# Mutating a minibinder against a DUF3842 domain-containing protein

The target was a DUF3842 domain-containing protein.

Target sequence: MEILVIDGQGGRIGQQLIKAILARYPQVEVTAIGTNSLATSAMLKGGASQGATGENALLVACRRADVILGPLGIVIADALMGEISPAMAVAVGQARARRILIPLNQCDNLVAGVAELPVARLLESAVGELGKLLPPAGGAE

Starting binder sequence: SSEEYIKFLEGLDLEDENDLIIIESILEEYKEFSKDEEDRKRYKKLLRRAKKALESLDELDDPEDQEAKEEYLKKIEEILNN

The predicted pose of the binder on its target:
């Protein structure tokens, strides 16, 4: 199972997400793609087994991923202060992967029916959704 | 459930400025969800860990992060001293 985390800006959501994934599912490996080198470095520090930076790395990783996690902005062109190019957003949106998107409280994107929750609640929920997609612990490599 | 969420928080490491968003969440939960004495004790333990983590950090380069660090330390100290 190929698990991909994408983040930009400071990489804080991506780092925290990777830390939380590995704390709950220590047997999985996570590939990190940052839109910038700071985000990639943060996610590697969070425990990603490998990482790369930039648009082409994101495009390639999206074609291989089974699950993509990250802030909602990774599917929205020009999101993350412009760090998500239109090509990046298309690649994430058209990937065959299941997408687990964290709806951060951002002024340009309102998600109907979603309560405003502390970020840690959103991370816990995302890790729970990932767990539903993982093979049973006894059967996993 | 509150038990599953608190366990989730207890399983996280708090190490550097990237954990500020987690520390903020713990502070928000304590302020809004402090009616159960057992849960309050567990949140206080988490806040003691957060305090140690923040105190271990040098001055942060990002002014907003440095301001948040100082604000959160003050809030944690008020909670732990009451």
């Amino acid at each position: 199972m190929e698990i991909l985390v994408i983040d930009g800006q400071g990489g804080r959501i991506g780092q925290q997400l990777i830390k939380a994934i590995l704390a709950r599912y220590p047997q999985v490996e996570v590939t990190a793609i940052g839109t910038n080198s700071l985000a990639t470095s943060a996610m590697l520090k969070g425990g990603a087994s490998q990482g790369a930076t930039g648009e082409n790395a994101l495009l390639v990783a999206c074609r291989r991923a089974d699950v993509i996690l990250g802030p909602l902005g990774i599917v929205i062109a020009d999101a993350l202060m412009g760090e998500i190019s239109p090509a990046m957003a298309v690649a994430v949106g058209q990937a065959r992967a299941r997408r687990i998107l964290i709806p951060l409280n951002q002024c340009d994107n309102l998600v109907a029916g979603v309560a405003e929750l502390p970020v840690a609640r959103l991370l816990e929920s995302a890790v729970g959704e990932l767990g539903k997609l993982l093979p049973p612990a006894g059967g996993a490599e | 459930s509150s038990e599953e969420y608190i366990k989730f928080l207890e399983g996280l490491d708090l190490e550097d400025e990237n954990d500020l968003i987690i520390i903020e969440s713990i502070l928000e939960e304590y302020k809004e969800f402090s009616k159960d004495e057992e849960d309050r004790k567990r949140y206080k333990k988490l806040l003691r860990r957060a305090k140690k983590a923040l105190e271990s950090l040098d001055e942060l380069d990002d002014p907003e992060d440095q301001e948040a660090k100082e604000e959160y330390l003050k809030k944690i100290e008020e909670i732990l001293n009451n």

All structures and effects on binding described here were computed, and none was measured.

## 1. Asp19→Gln

The binder mutation Asp19→Gln ranked far lower than the starting sequence, which remained the parent. From its loop, the aspartate had formed a salt bridge with target Lys19 and a hydrogen bond with target Gln16. Glutamine kept neither and only grazed Gln16. Binder Asp16 picked up a salt bridge to the lysine, apparently too little to compensate, while binder Asp13 lost its backbone hydrogen bond there.

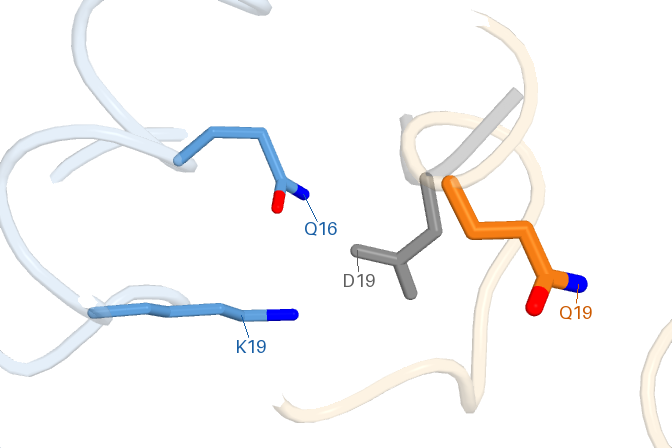
Asp19→Gln, with the old side chain in gray, the new one in orange, and target Gln16 and Lys19 in blue. Each close-up shows one of several predicted models, with close polar atoms joined by dashes; the discussion ignores those that don't recur across predictions.

## 2. Ser2→Asn

Ser2→Asn, in the binder's first helix, came out about level with the parent sequence and was not kept. Serine had no stable contact with the target, whereas asparagine hydrogen-bonded to target Arg121. A bond so near a chain end may gain little over hydrogen bonding to water.

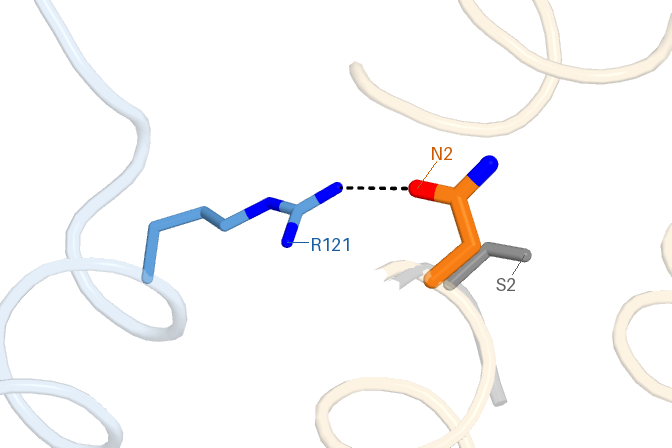
Ser2→Asn beside target Arg121.

## 3. Glu28→Met

Glu28→Met, in the second helix, was computed to be favorable and entered the parent sequence. Glutamate had only brushed Pro118 in a target loop. Methionine packed against it, and binder Ser25, Glu29 and Phe33 gained contact with it too. A flexible, nonpolar side chain probably suited the proline ring better than a carboxylate did.

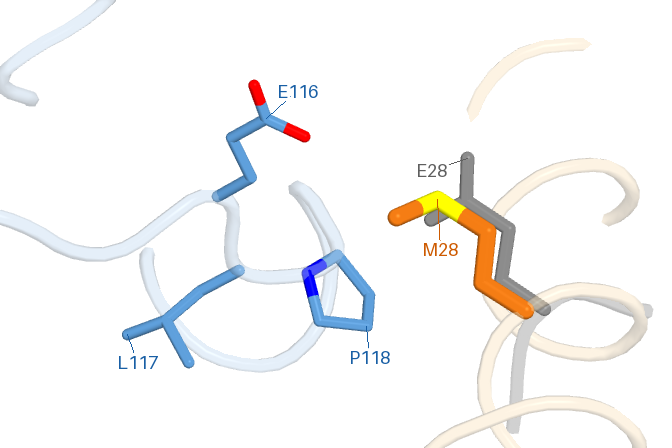
Glu28→Met with target Glu116, Leu117 and Pro118.

## 4. Glu15→Asp

With Glu15→Asp the ranking was essentially unchanged, so the parent sequence stood. Neither acid made lasting contact with the target from this loop position, which may explain why the shorter one was tolerated. New packing between binder Ile21 and target Arg12 brought no evident benefit.

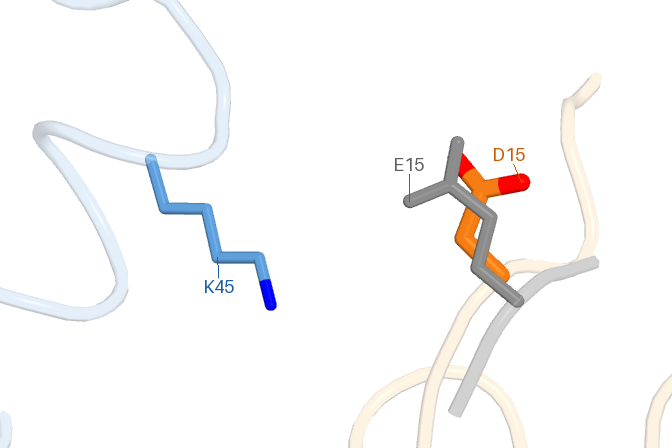
Glu15→Asp shown with target Lys45.

## 5. Tyr5→Phe

The Tyr5→Phe variant came out behind in the prediction and was dropped. Both rings reached from the first helix to pack against target Ala120, Arg121 and Glu124, but only tyrosine hydrogen-bonded to the Arg121 backbone. The missing hydroxyl was the likely cost, although that bond did not appear in every model containing tyrosine.

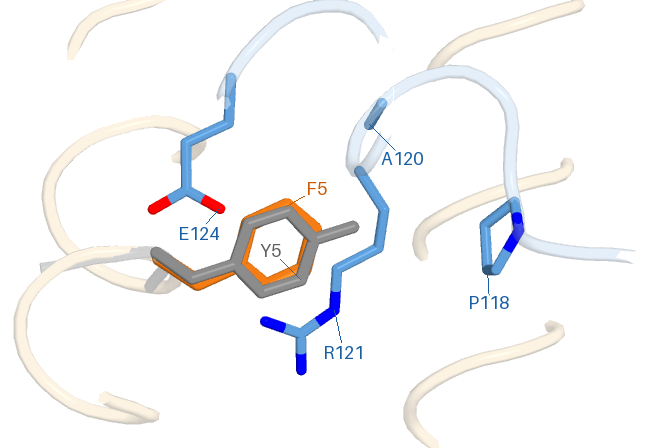
Tyr5→Phe among target Pro118, Ala120, Arg121 and Glu124.

## 6. Met28→Gly

Met28→Gly ranked lower than the parent sequence, and methionine stayed. Without a side chain, this position lost its contact with target Pro118, as did binder Ser25 and Phe33. This supported the value of covering the proline, though glycine may also have loosened the second helix.

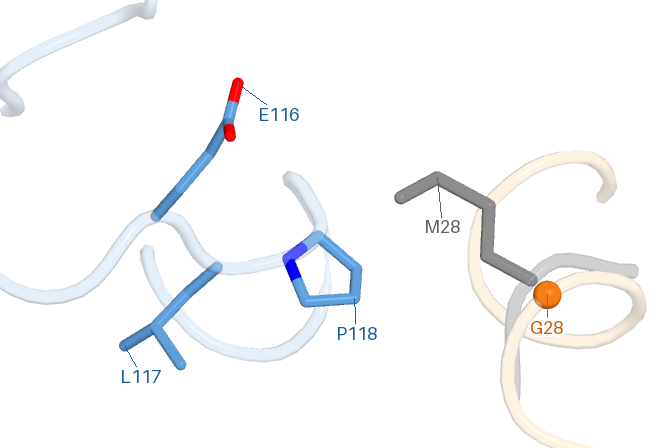
Met28→Gly with target Glu116, Leu117 and Pro118.

## 7. Glu29→Gln

Glu29→Gln was computed to be strongly unfavorable and was discarded. On the second helix, glutamate had packed against target Pro118 and Arg121 and formed a salt bridge with the arginine. Glutamine retained only the proline contact, and binder Phe33 lost its own. Because the amide is nearly the same size as the acid, the missing charge was the most plausible cause.

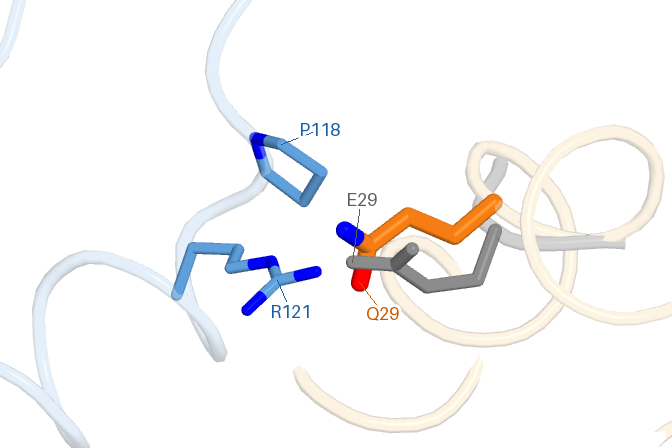
Glu29→Gln next to target Pro118 and Arg121.

## 8. Tyr5→Gln

The variant carrying Tyr5→Gln ranked far lower, leaving tyrosine in place. Glutamine still lay against target Arg121 but gave up the hydrogen bond to its backbone and the packing with target Ala120 and Glu124. Set beside the milder loss with phenylalanine, this suggested that both the aromatic ring and its hydroxyl contributed.

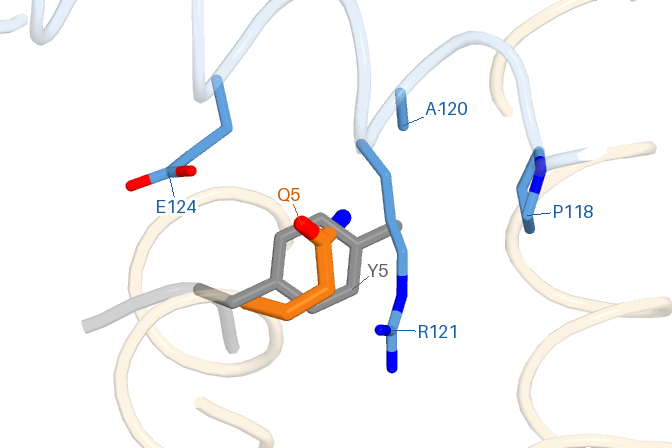
Tyr5→Gln among target Pro118, Ala120, Arg121 and Glu124.

## 9. Ser25→Asp

Ser25→Asp, in the second helix, came out far behind in the prediction and was not adopted. Its own contacts did not explain this: like serine, aspartate packed against target Pro118 and Ala120 and hydrogen-bonded to the backbone of Val119 and Ala120. Nearby, however, binder Glu29 and Phe33 lost packing against the target. A larger, charged group may have been costly to bury and disturbed its neighbors.

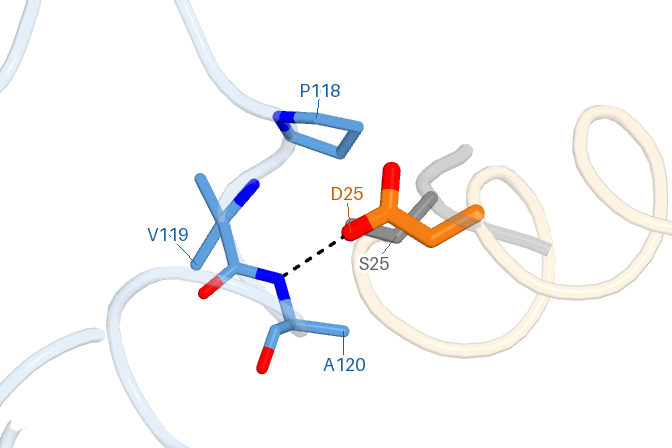
Ser25→Asp with target Pro118, Val119 and Ala120.

## 10. Asn18→Asp

The loop mutation Asn18→Asp ranked higher and joined Met28 in the parent sequence. Asparagine had hydrogen-bonded to target Arg12, whereas aspartate formed salt bridges with target Arg12 and Lys45. It also added a hydrogen bond to target Gln15, while preserving the packing there and a backbone hydrogen bond to target Gln16. A negative charge with almost the same shape seemed well matched to this basic patch.

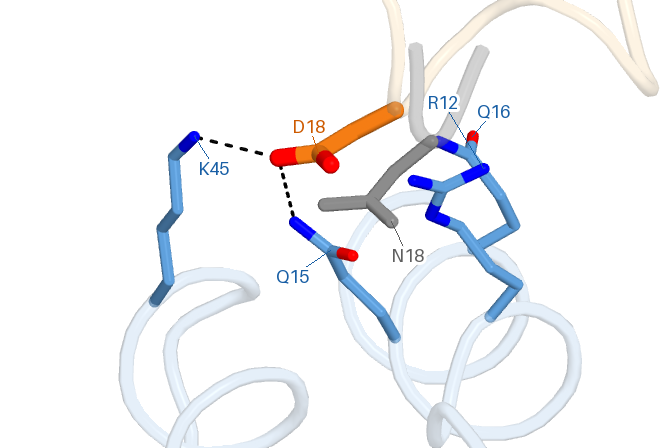
Asn18→Asp with target Arg12, Gln15, Gln16 and Lys45.

## 11. Asp18→Leu

Asp18→Leu was computed to be highly unfavorable, so aspartate was retained. Leucine, whose side chain can form neither salt bridges nor hydrogen bonds, had no stable target contact. Binder Asp16 and Asp19 also lost their salt bridges, although binder Glu17 gained one with target Lys19. Asp18 thus appeared to help position the whole loop.

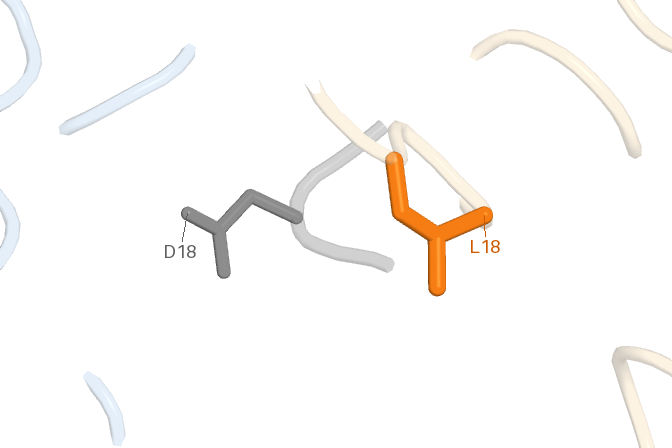
Asp18→Leu, with the old binder laid onto the new pose and no target residue near enough to draw.

## 12. Asp16→Leu

Against the same parent sequence, Asp16→Leu ranked much lower and was set aside. This loop aspartate had formed a salt bridge with target Lys45, and leucine found no partner in its place. That charge pair seemed to matter even though binder Asp18 also reached the lysine.

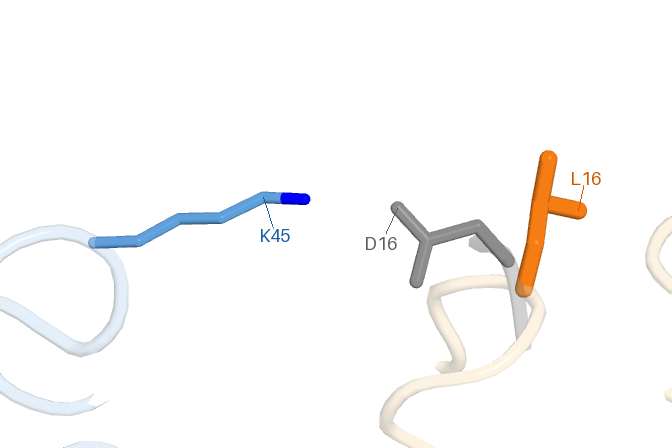
Asp16→Leu shown with target Lys45.

## 13. Glu17→Tyr/Ser25→Phe/Asp65→Trp

The combination Glu17→Tyr/Ser25→Phe/Asp65→Trp came out far behind in the prediction and was rejected. The variant could not be placed reliably on the target, so its contacts were unknown. In the parent sequence, loop residue Glu17 had skimmed target Arg12, Ser25 had hydrogen-bonded to the target backbone, and Asp65 in the fourth helix had formed a salt bridge with Arg12. Bulky aromatics could have disrupted these polar contacts, but no single mutation could be blamed.

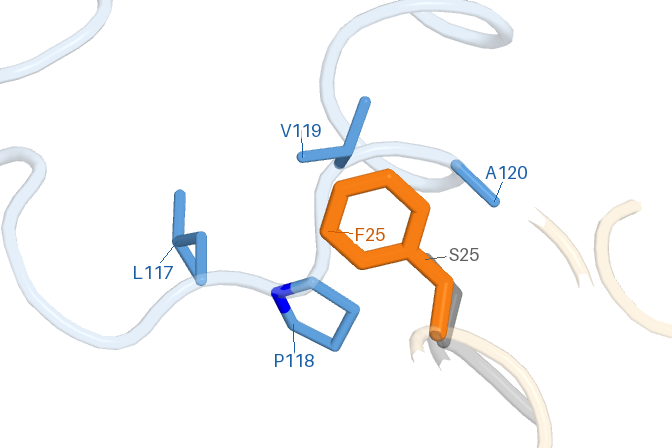
Ser25→Phe, with the variant laid onto the earlier design's pose beside target Leu117, Pro118, Val119 and Ala120.

## 14. Glu17→Asp

Glu17→Asp ranked far lower and was not carried forward. Glutamate had made only glancing contact with target Arg12, and aspartate made none that persisted, while binder Ile22 shifted its packing from target Gln16 to Ala120. These small changes did not account for so large a drop. An effect on the loop's shape was one possibility.

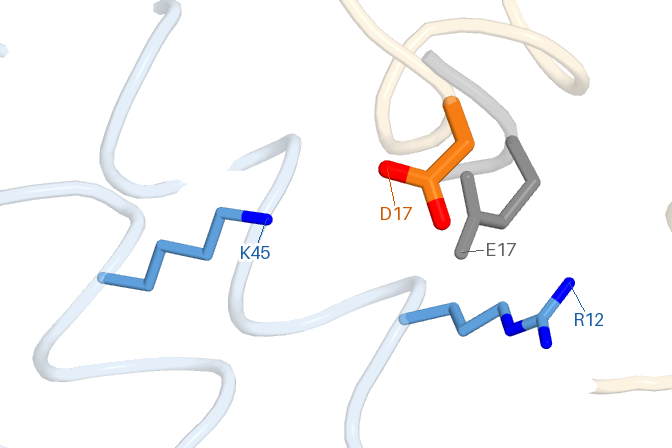
Glu17→Asp shown with target Arg12 and Lys45.

## 15. Ser2→Asn/Lys31→Glu/Ala53→Val

Together, Ser2→Asn/Lys31→Glu/Ala53→Val came out ahead in the prediction, and all three entered the parent sequence. Asn2 again hydrogen-bonded to target Arg121, and binder Asp13 gained a backbone hydrogen bond to target Lys19. Positions 31 and 53, in the second and third helices, had no consistent target contact before or after, and may have acted through overall charge or the binder's fold. Since Ser2→Asn alone had been neutral in an earlier background, the gain could be assigned only to the set.

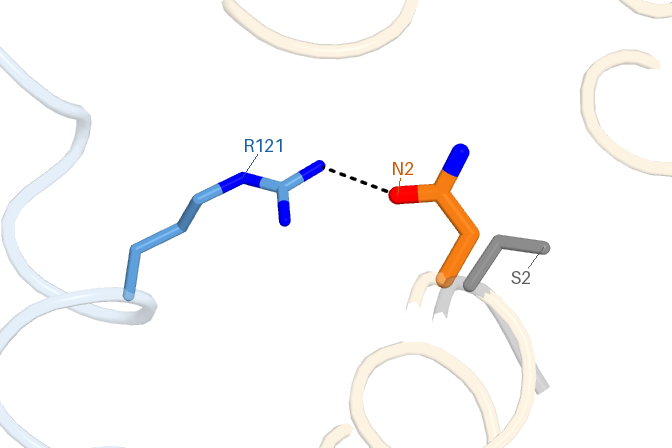
Ser2→Asn from the combined variant, beside target Arg121.

## 16. Asp18→His

Asp18→His was computed to be unfavorable, and the parent sequence was kept. Histidine preserved the packing against target Gln15 and the backbone hydrogen bond to target Gln16. It lost the hydrogen bond to Gln15 and the salt bridges with target Arg12 and Lys45. That partial fit may explain why it cost less than leucine, and the comparison again pointed to the value of negative charge here.

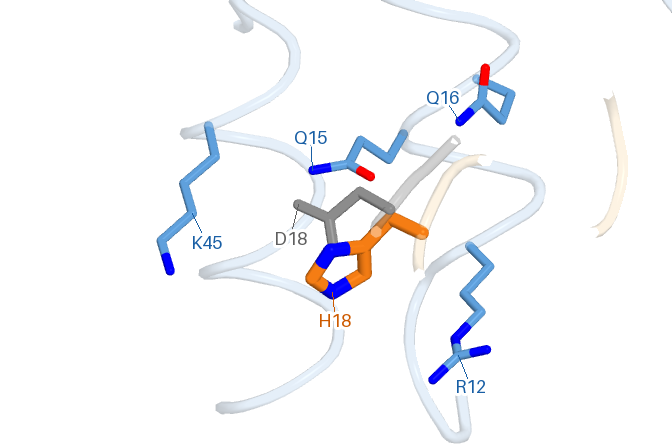
Asp18→His with target Arg12, Gln15, Gln16 and Lys45.

## The final design and what the predictions favored

The best design carried Ser2→Asn/Asn18→Asp/Glu28→Met/Lys31→Glu/Ala53→Val. It ranked far higher than the start, and its interface was predicted with confidence.

Final binder sequence: SNEEYIKFLEGLDLEDEDDLIIIESILMEYEEFSKDEEDRKRYKKLLRRAKKVLESLDELDDPEDQEAKEEYLKKIEEILNN

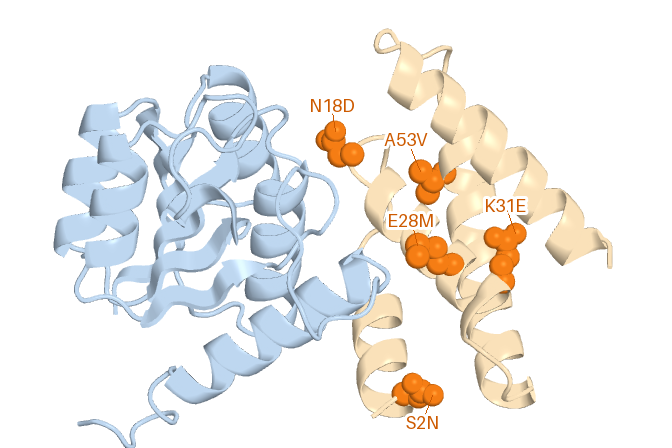
The final complex, with the target in pale blue, the binder in pale orange, and side chains that differ from the start as orange spheres.

The predictions favored an acidic binder loop facing target Arg12, Lys19 and Lys45, with aspartate at positions 16, 18 and 19. Every uncharged alternative tried at those positions ranked lower. Charge alone was not enough, since shortening glutamate to aspartate was tolerated at position 15 but costly at 17.

Along target Pro118 to Glu124, the models preferred a binder with tyrosine at 5, a small serine at 25 against the target backbone, nonpolar methionine at 28 over the proline, and glutamate at 29 paired with Arg121. Binder Phe8, Leu12, Ile21, Ile22 and Phe33 supplied further packing, and Asp65 a salt bridge, though none was tested alone. For predicted binding, the changes to avoid were neutralizing the paired acids, stripping the hydroxyl or ring from Tyr5, removing the side chain at 28, and placing a negative charge, or probably bulk, at 25.